# Reading a minibinder's interface with a sigma factor

A tryptophan marks one edge of the binding site on this target, a sigma factor from Bacillota (possibly a single domain of it). Beside it, helices form a hydrophobic patch bordered mostly by acidic side chains.

The target sequence: MKSNEKNFIKRLQRQKEDALEFVVDTYLPLIKGITHKVLLPIQNDGLIEECINDIFLSIWNNANKFHGEPSDFKKWIAAIDNRVYRGKKKLQQNATNISFGGSAI

The starting minibinder, 80 residues long: DELEEEFEEVEKKLEKIIEDLEKVLPGLPPQVRAQLRINFRIARNAFRERRERGDPPEPVAELIDRFEIRVRRIILRAQQ

The predicted pose of the binder on its target:
């Protein structure tokens, strides 16, 4: 795989798809852990799966906005997760009209 | 054994779905392509995790069915 621990951020910022795959493989356990904890009460596995997908898509779409050391990237994707989560939580508060929008990021 | 054979059949279905849909990816918008690649990686991870965890094959097969419906819907909407 062309992407590795040293180059994946720059490759992701250049929209290389193998970098996207590296990011999913590397950060999926973290994103699943965070997302399941905050969305567990909604009892909707489809919403949780959609949220995880939206988070990675937001990471892909906003990678060019990341500025920092590679060690800071984990904190940055956690911030994206938080923003996507807040959007889904607001939609959940309108339970009778549940709709899934795109990422707020 | 028989359990391993059932997981192999579910895995073959998953990989066939992905293989077929990868043939369509070049004709799709880059954003849709990225969305699909994310879905493919998550589905493979979910299968591997549940197999290693020792889940029964039937719920895993249902997970793959849900994955197929989701990705085909994404493609259908992108082609409209």
């Amino acid at each position: 795989m062309k992407s590795n621990e040293k180059n994946f951020i720059k490759r992701l910022q250049r929209q290389k798809e193998d970098a996207l795959e590296f990011v999913v493989d590397t950060y999926l356990p973290l994103i699943k852990g965070i997302t399941h904890k905050v969305l567990l009460p909604i009892q909707n596995d489809g919403l949780i799966e959609e949220c995880i997908n939206d988070i990675f898509l937001s990471i892909w779409n906003n990678a060019n906005k990341f500025h920092g050391e590679p060690s800071d990237f984990k904190k940055w994707i956690a911030a994206i997760d938080n923003r996507v989560y807040r959007g889904k939580k607001k939609l959940q508060q309108n339970a009778t009209n549940i709709s899934f929008g795109g990422s707020a990021i | 054994d028989e359990l391993e054979e059932e997981f192999e059949e579910v895995e073959k279905k998953l990989e066939k779905i992905i293989e077929d849909l990868e043939k369509v990816l070049p004709g799709l918008p880059p954003q849709v392509r990225a969305q699909l690649r994310i879905n493919f990686r998550i589905a493979r991870n979910a299968f591997r995790e549940r197999r290693e965890r020792g889940d029964p094959p039937e719920p895993v097969a249902e997970l793959i069915d849900r994955f197929e419906i989701r990705v085909r819907r994404i493609i259908l909407r992108a082609q409209q």

The binder's second helix lies across the site. Its Ala34 rests on target Trp60, its Ile38 and Ile42 cover the patch, and its Arg33, Arg37 and Arg41 face the acidic border. The third helix reaches target Glu49.

Every structure and outcome here comes from computational prediction, and none was measured at the bench. Each mutant is built on and compared with the baseline, the best design so far, and mutations always refer to the binder.

## Mutant 1

What does A34Y + Q35L + I38E do to the starting design? It brings a large predicted loss, with no reliable placement on the target. Binder Ile38 had nestled among target Leu20, Asn53, Phe56 and Leu57, where burying a charge is probably costly. Tyrosine may also crowd target Trp60, though the three effects cannot be separated.

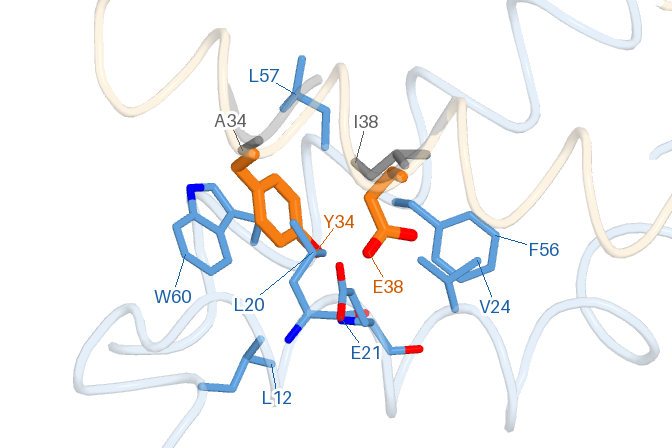
A34Y and I38E are overlaid on the earlier pose near target Leu20, Phe56, Leu57 and Trp60, with old side chains gray, new ones orange and target residues blue. In every panel, a dashed line is a polar contact in that particular model; the discussion ignores those that don't recur across predictions.

## Mutant 2

How does Q31L + A34G + R70L fare? It comes out far behind in the prediction. Position 31 stays marginal, and glycine only grazes target Trp60, where alanine's methyl group had rested. On the third helix, binder Leu70 meets target Ile105 but cannot keep the salt bridge to target Glu49. Either the lost packing or the lost charge pair could contribute.

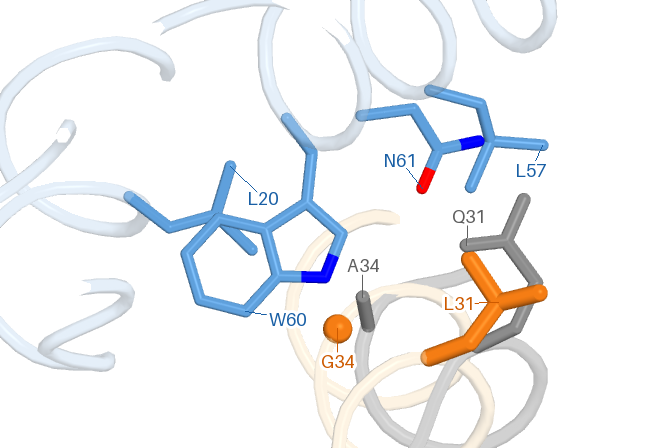
Q31L and A34G appear beside target Leu20, Leu57, Trp60 and Asn61.

## Mutant 3

Where does N45H + R70K land? It gives a predicted gain and becomes the baseline. Binder His45 keeps asparagine's contact with target Leu28 and adds a hydrogen bond to target Asp25, while binder Lys70 preserves the salt bridge to target Glu49. Binder Asn39 loses its hydrogen bond to target Asn53. A ring that both packs and bonds plausibly suits the patch's border, but neither mutation is tested alone.

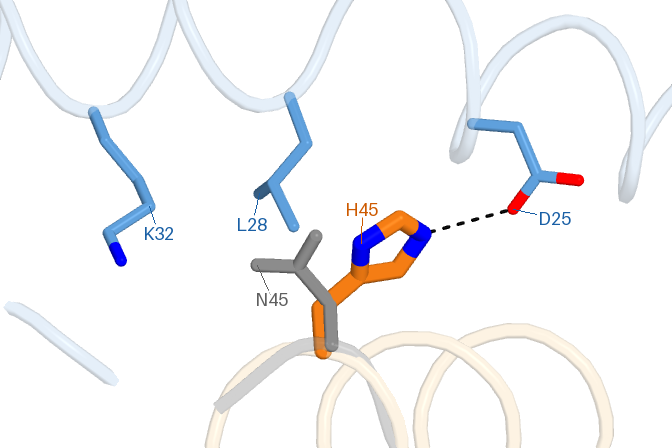
N45H is shown with target Asp25, Leu28 and Lys32.

## Mutant 4

What follows from P30R + R37Y? The pair is computed to be strongly unfavorable. Binder Arg37 had formed salt bridges with target Glu17 and Glu21; tyrosine lies against both but hydrogen-bonds only to Glu17. Binder His45 also loses its bond to target Asp25. These losses may outweigh the new contacts, which include binder Arg30 reaching target Gln15 and Trp60.

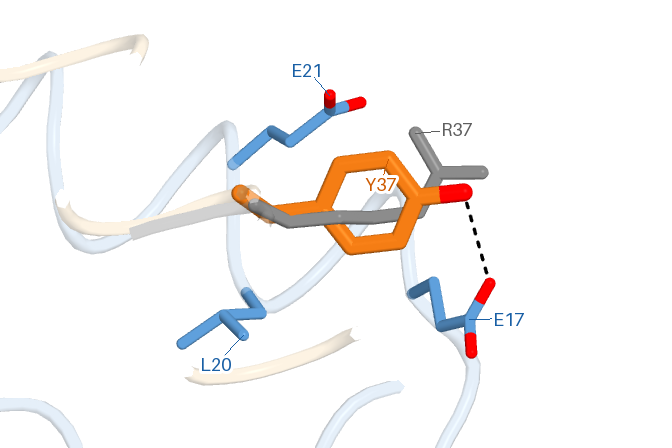
R37Y faces target Glu17, Leu20 and Glu21.

## Mutant 5

Which way does Q31R + R37Q go? This mutant is predicted to bind much worse. Binder Arg31 only skims the target, as glutamine did. Binder Gln37 still touches target Glu17 but gives up the salt bridges to it and to Glu21, suggesting a looser hold on the acidic border.

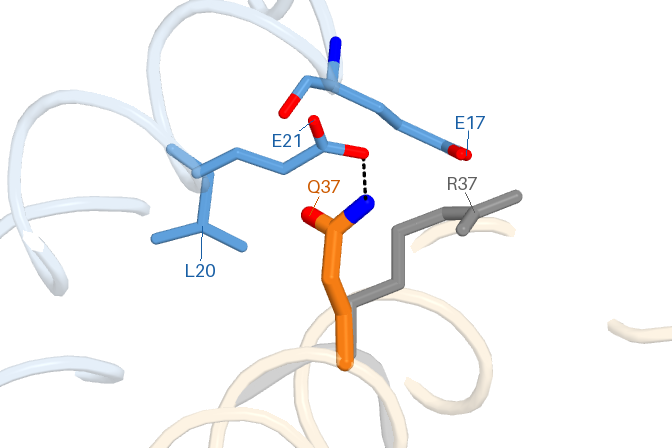
R37Q is drawn with target Glu17, Leu20 and Glu21.

## Mutant 6

What is the effect of I42V + E49Q? The prediction is essentially unchanged, and the baseline stays. The smaller valine keeps target Phe56 but leaves Leu28. Binder Gln49 replaces a salt bridge to target Lys32 with a hydrogen bond, and binder Asn39 bonds to target Asn53 again. Both positions seem to tolerate changes that preserve part of their role.

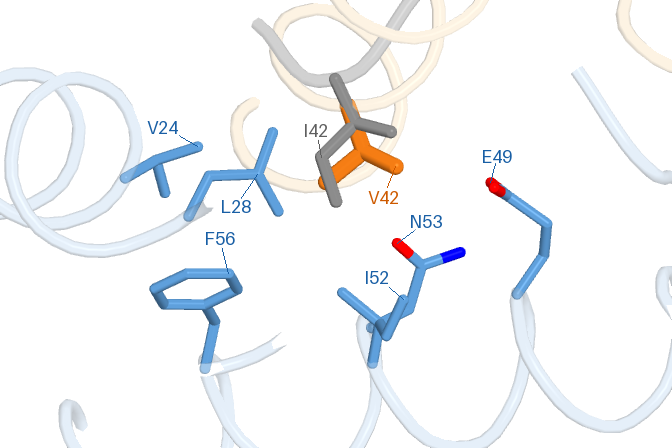
I42V sits among target Val24, Leu28, Ile52 and Phe56.

## Mutant 7

How does I38V + H45L compare with the baseline? It shows a large predicted loss. Binder Val38 keeps target Leu20 and Phe56 and picks up Val24, but no longer reaches Asn53 or Leu57. Binder Leu45 rests on target Leu28 yet cannot hydrogen-bond to Asp25. Poorer filling of the patch, the missing polar group, or both may be responsible.

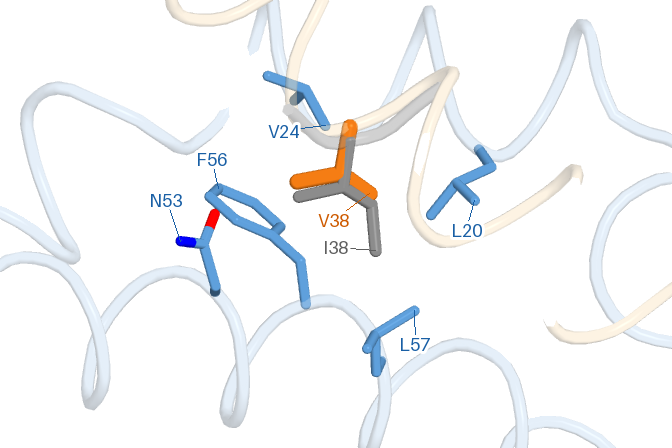
I38V is surrounded by target Leu20, Val24, Asn53, Phe56 and Leu57.

## Mutant 8

What happens with R41K + E49S + K70E? The combination is computed to be highly unfavorable. Binder Lys41 retains the salt bridge to target Asp25, but binder Ser49 lets go of target Lys32, and binder Glu70 of target Glu49. The charge reversal at position 70 also puts an acid near an acid, so repulsion may compound the lost salt bridges.

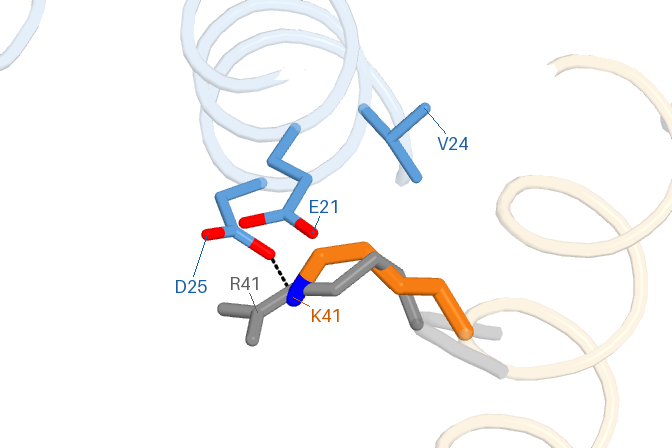
R41K lies beside target Glu21, Val24 and Asp25.

## Mutant 9

Where does E22L + Q31R + R50L leave the design? It comes out behind in the prediction. Binder positions 22 and 50 have no lasting target contact before or after, and Arg31 only brushes target Leu57. Binder Asn39 regains its hydrogen bond to target Asn53, while His45 loses its own to target Asp25. These shifts do not clearly explain the result.

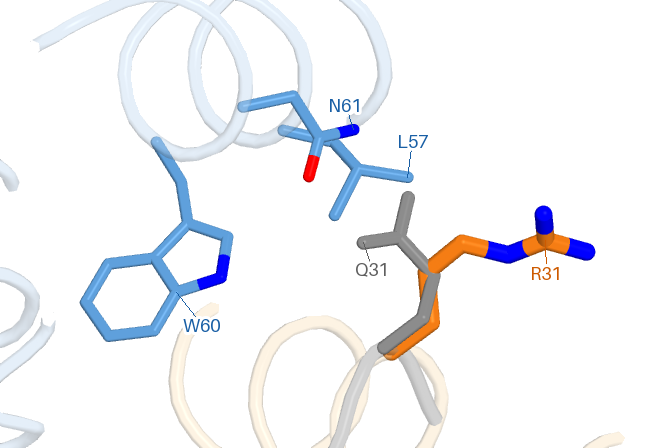
Q31R appears near target Leu57, Trp60 and Asn61.

## Mutant 10

What comes of Q35R + R37Q? The mutant is predicted to bind worse. Binder Gln35 had lain against target Leu57, which arginine hardly reaches. Binder Gln37 offers a hydrogen bond to target Glu17 in place of salt bridges to both Glu17 and Glu21. Reduced packing and reduced polar bonding may each play a part.

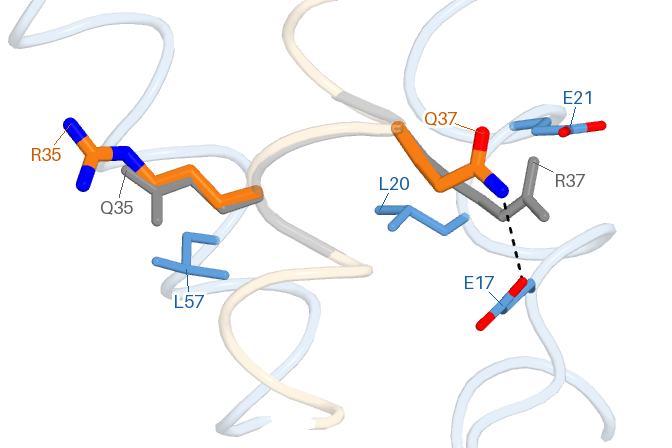
R37Q and Q35R are shown with target Glu17, Leu20, Glu21 and Leu57.

## Mutant 11

How does the design respond to F47L + F67L? It takes a large predicted loss. Neither binder position holds a steady target contact with either side chain, so the interface offers no explanation. The phenylalanines, on the second and third helices, may support the binder's own fold in a way that smaller leucines cannot.

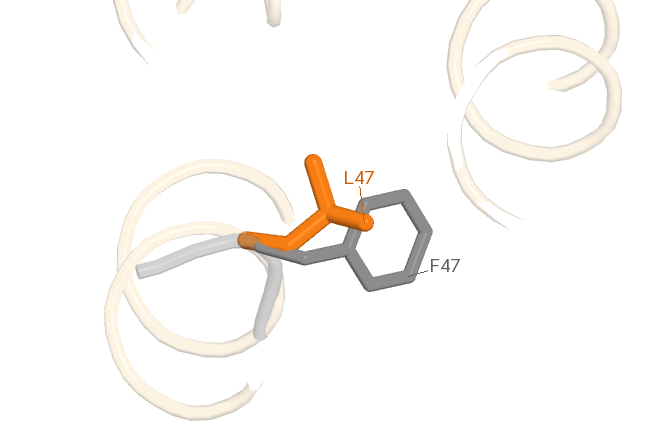
F47L is shown with no target residue near enough to draw.

## Mutant 12

What does E2S + Q31R + R37Y bring? It falls far behind in the prediction. Binder position 2 stays off the interface, and Arg31 now leans on target Leu57. Binder Tyr37 touches target Glu17 and Glu21 without arginine's salt bridges, which suggests that merely covering these acids is not enough.

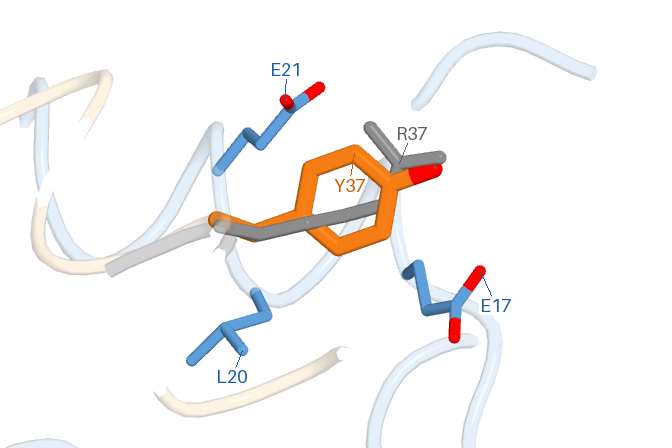
R37Y sits by target Glu17, Leu20 and Glu21.

## Mutant 13

How do the two lysines of Q31K + R33K fare? They are computed to be strongly unfavorable. Position 31 remains at the fringe, while binder Lys33 loses both the packing and the salt bridge that arginine made with target Glu17. The charge there is unchanged, so arginine's longer reach and broad guanidinium group may be what counts.

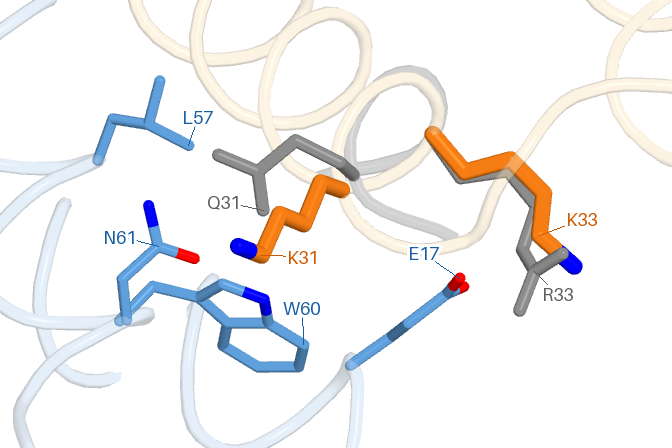
Q31K and R33K appear with target Glu17, Leu57, Trp60 and Asn61.

## Mutant 14

What is the result of Q31E + I38R? The mutant is predicted to bind much worse, and its position on the target is uncertain. Binder Gln31 had made only glancing contact, whereas Ile38 occupied the hydrophobic center. As with the earlier glutamate, a charged side chain among target Leu20, Phe56 and Leu57 is a likely culprit.

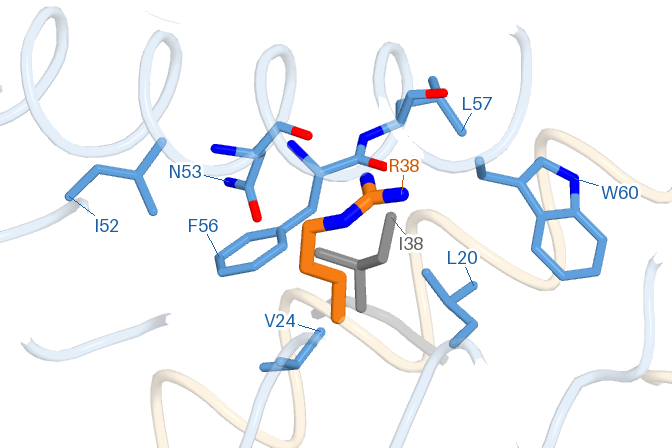
I38R is overlaid on the earlier pose amid target Leu20, Val24, Phe56, Leu57 and Trp60.

## Mutant 15

Where does P29N + R37H come out? It is about level in the prediction and is not carried forward. Binder position 29, in a loop, stays clear of the target. Binder His37 hydrogen-bonds to both target Glu17 and Glu21, which neither tyrosine nor glutamine managed. Bonding to both acids may therefore matter more here than a full positive charge.

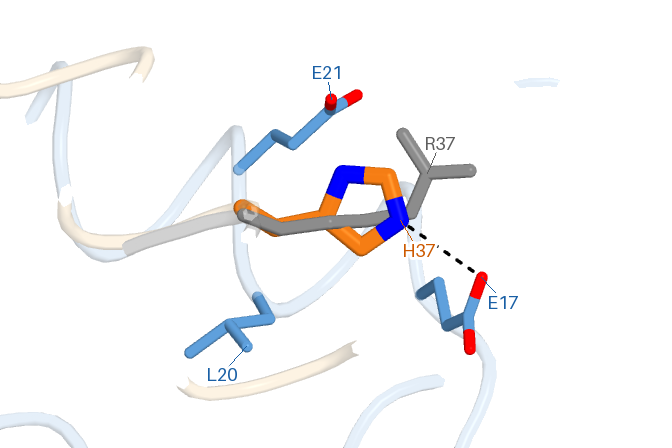
R37H faces target Glu17, Leu20 and Glu21.

## Mutant 16

What does R33K + A34Y + E49D change? It produces a large predicted loss, with no dependable pose from which to read new contacts. The original residues had engaged target Glu17, Trp60 and Lys32, respectively. Both mutants carrying A34Y lack a reliable placement, hinting that a bulky ring does not fit against the tryptophan, though each has other mutations.

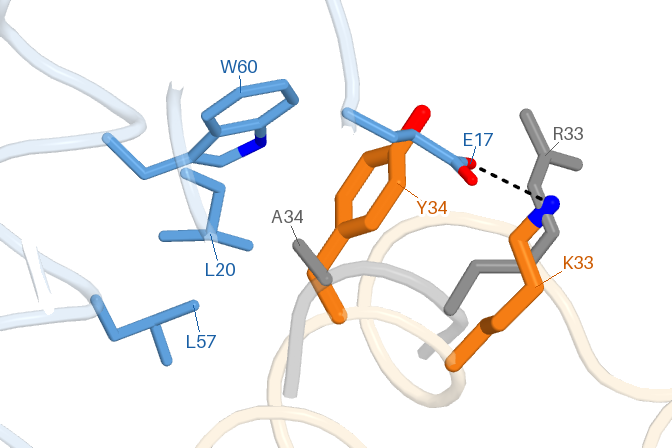
A34Y and R33K are drawn near target Glu17, Leu20, Leu57 and Trp60.

## Mutant 17

How does Q31R + R41K + I64V turn out? It ends far behind in the prediction. Binder Lys41 keeps the packing on target Glu21 and Val24 and the salt bridge to Asp25. Binder Arg31 settles against target Leu57, and position 64 remains outside the interface. The contacts leave this loss unexplained.

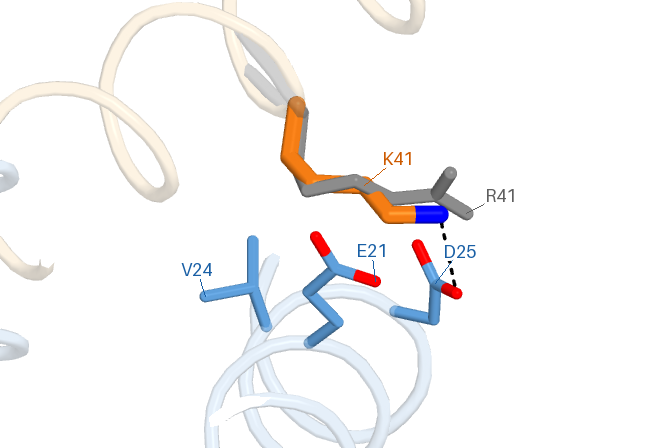
R41K is shown with target Glu21, Val24 and Asp25.

## Mutant 18

What follows from D20E + Q35L + R51K? This mutant is predicted to bind better and becomes the baseline. Binder Leu35 lies against target Asn53 as well as Leu57, glutamine's earlier partner. Binder Ile38 adds packing with target Val24, and binder Lys70 with target Glu49. Leucine plausibly extends the hydrophobic contact, although the changes at binder positions 20 and 51, both off the interface, could also contribute.

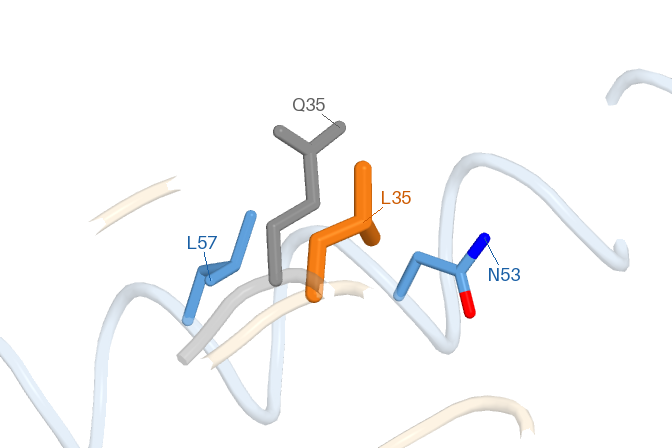
Q35L lies beside target Asn53 and Leu57.

## What this target wants from a binder

Mutant 18 is the best design overall. It carries D20E + Q35L + N45H + R51K + R70K, shows a large predicted gain over the start, and has a confidently modelled interface.

Its sequence: DELEEEFEEVEKKLEKIIEELEKVLPGLPPQVRALLRINFRIARHAFRERKERGDPPEPVAELIDRFEIKVRRIILRAQQ

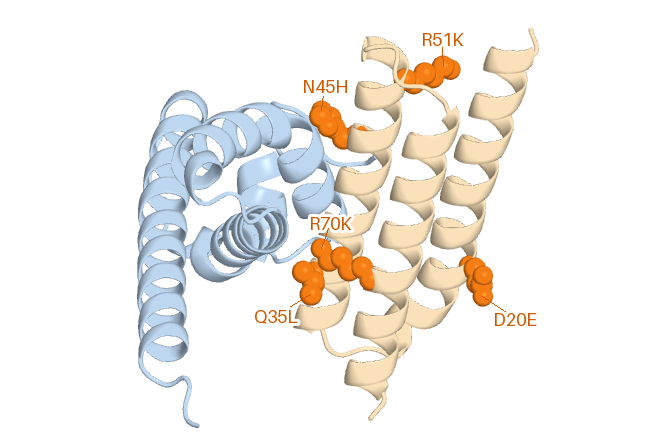
The final complex shows the target in pale blue and the binder in pale orange, with side chains that differ from the start as orange spheres.

The predictions favor a helix with a nonpolar center, although every mutant combines changes and the role of each position is inferred. Binder Ile38 fills the space among target Leu20, Val24, Phe56 and Leu57. Around it, the binder sets a small Ala34 against target Trp60, Leu35 against target Asn53 and Leu57, and Ile42 and His45 against target Leu28. The histidine's hydrogen bond to target Asp25 comes and goes, and is absent from the final model.

At the border, the predictions favor complementary polar groups. Binder Arg33 pairs with target Glu17, Arg37 with target Glu17 and Glu21, and Arg41 with target Asp25. Binder Glu49 meets target Lys32, binder Lys70 meets target Glu49, and binder Gln31 hydrogen-bonds to target Asn61. Histidine at binder position 37, valine at 42 and glutamine at 49 appear tolerated.

The binder changes to avoid are those that accompany predicted losses: a charged or smaller residue at 38, glycine or tyrosine at 34, lysine at 33 or 41, a side chain at 37 that does not bond to both glutamates, and removal of the positive charge at 70. The predictions also favor keeping binder Gln31, along with Phe47 and Phe67, even though the two phenylalanines make no steady contact with the target.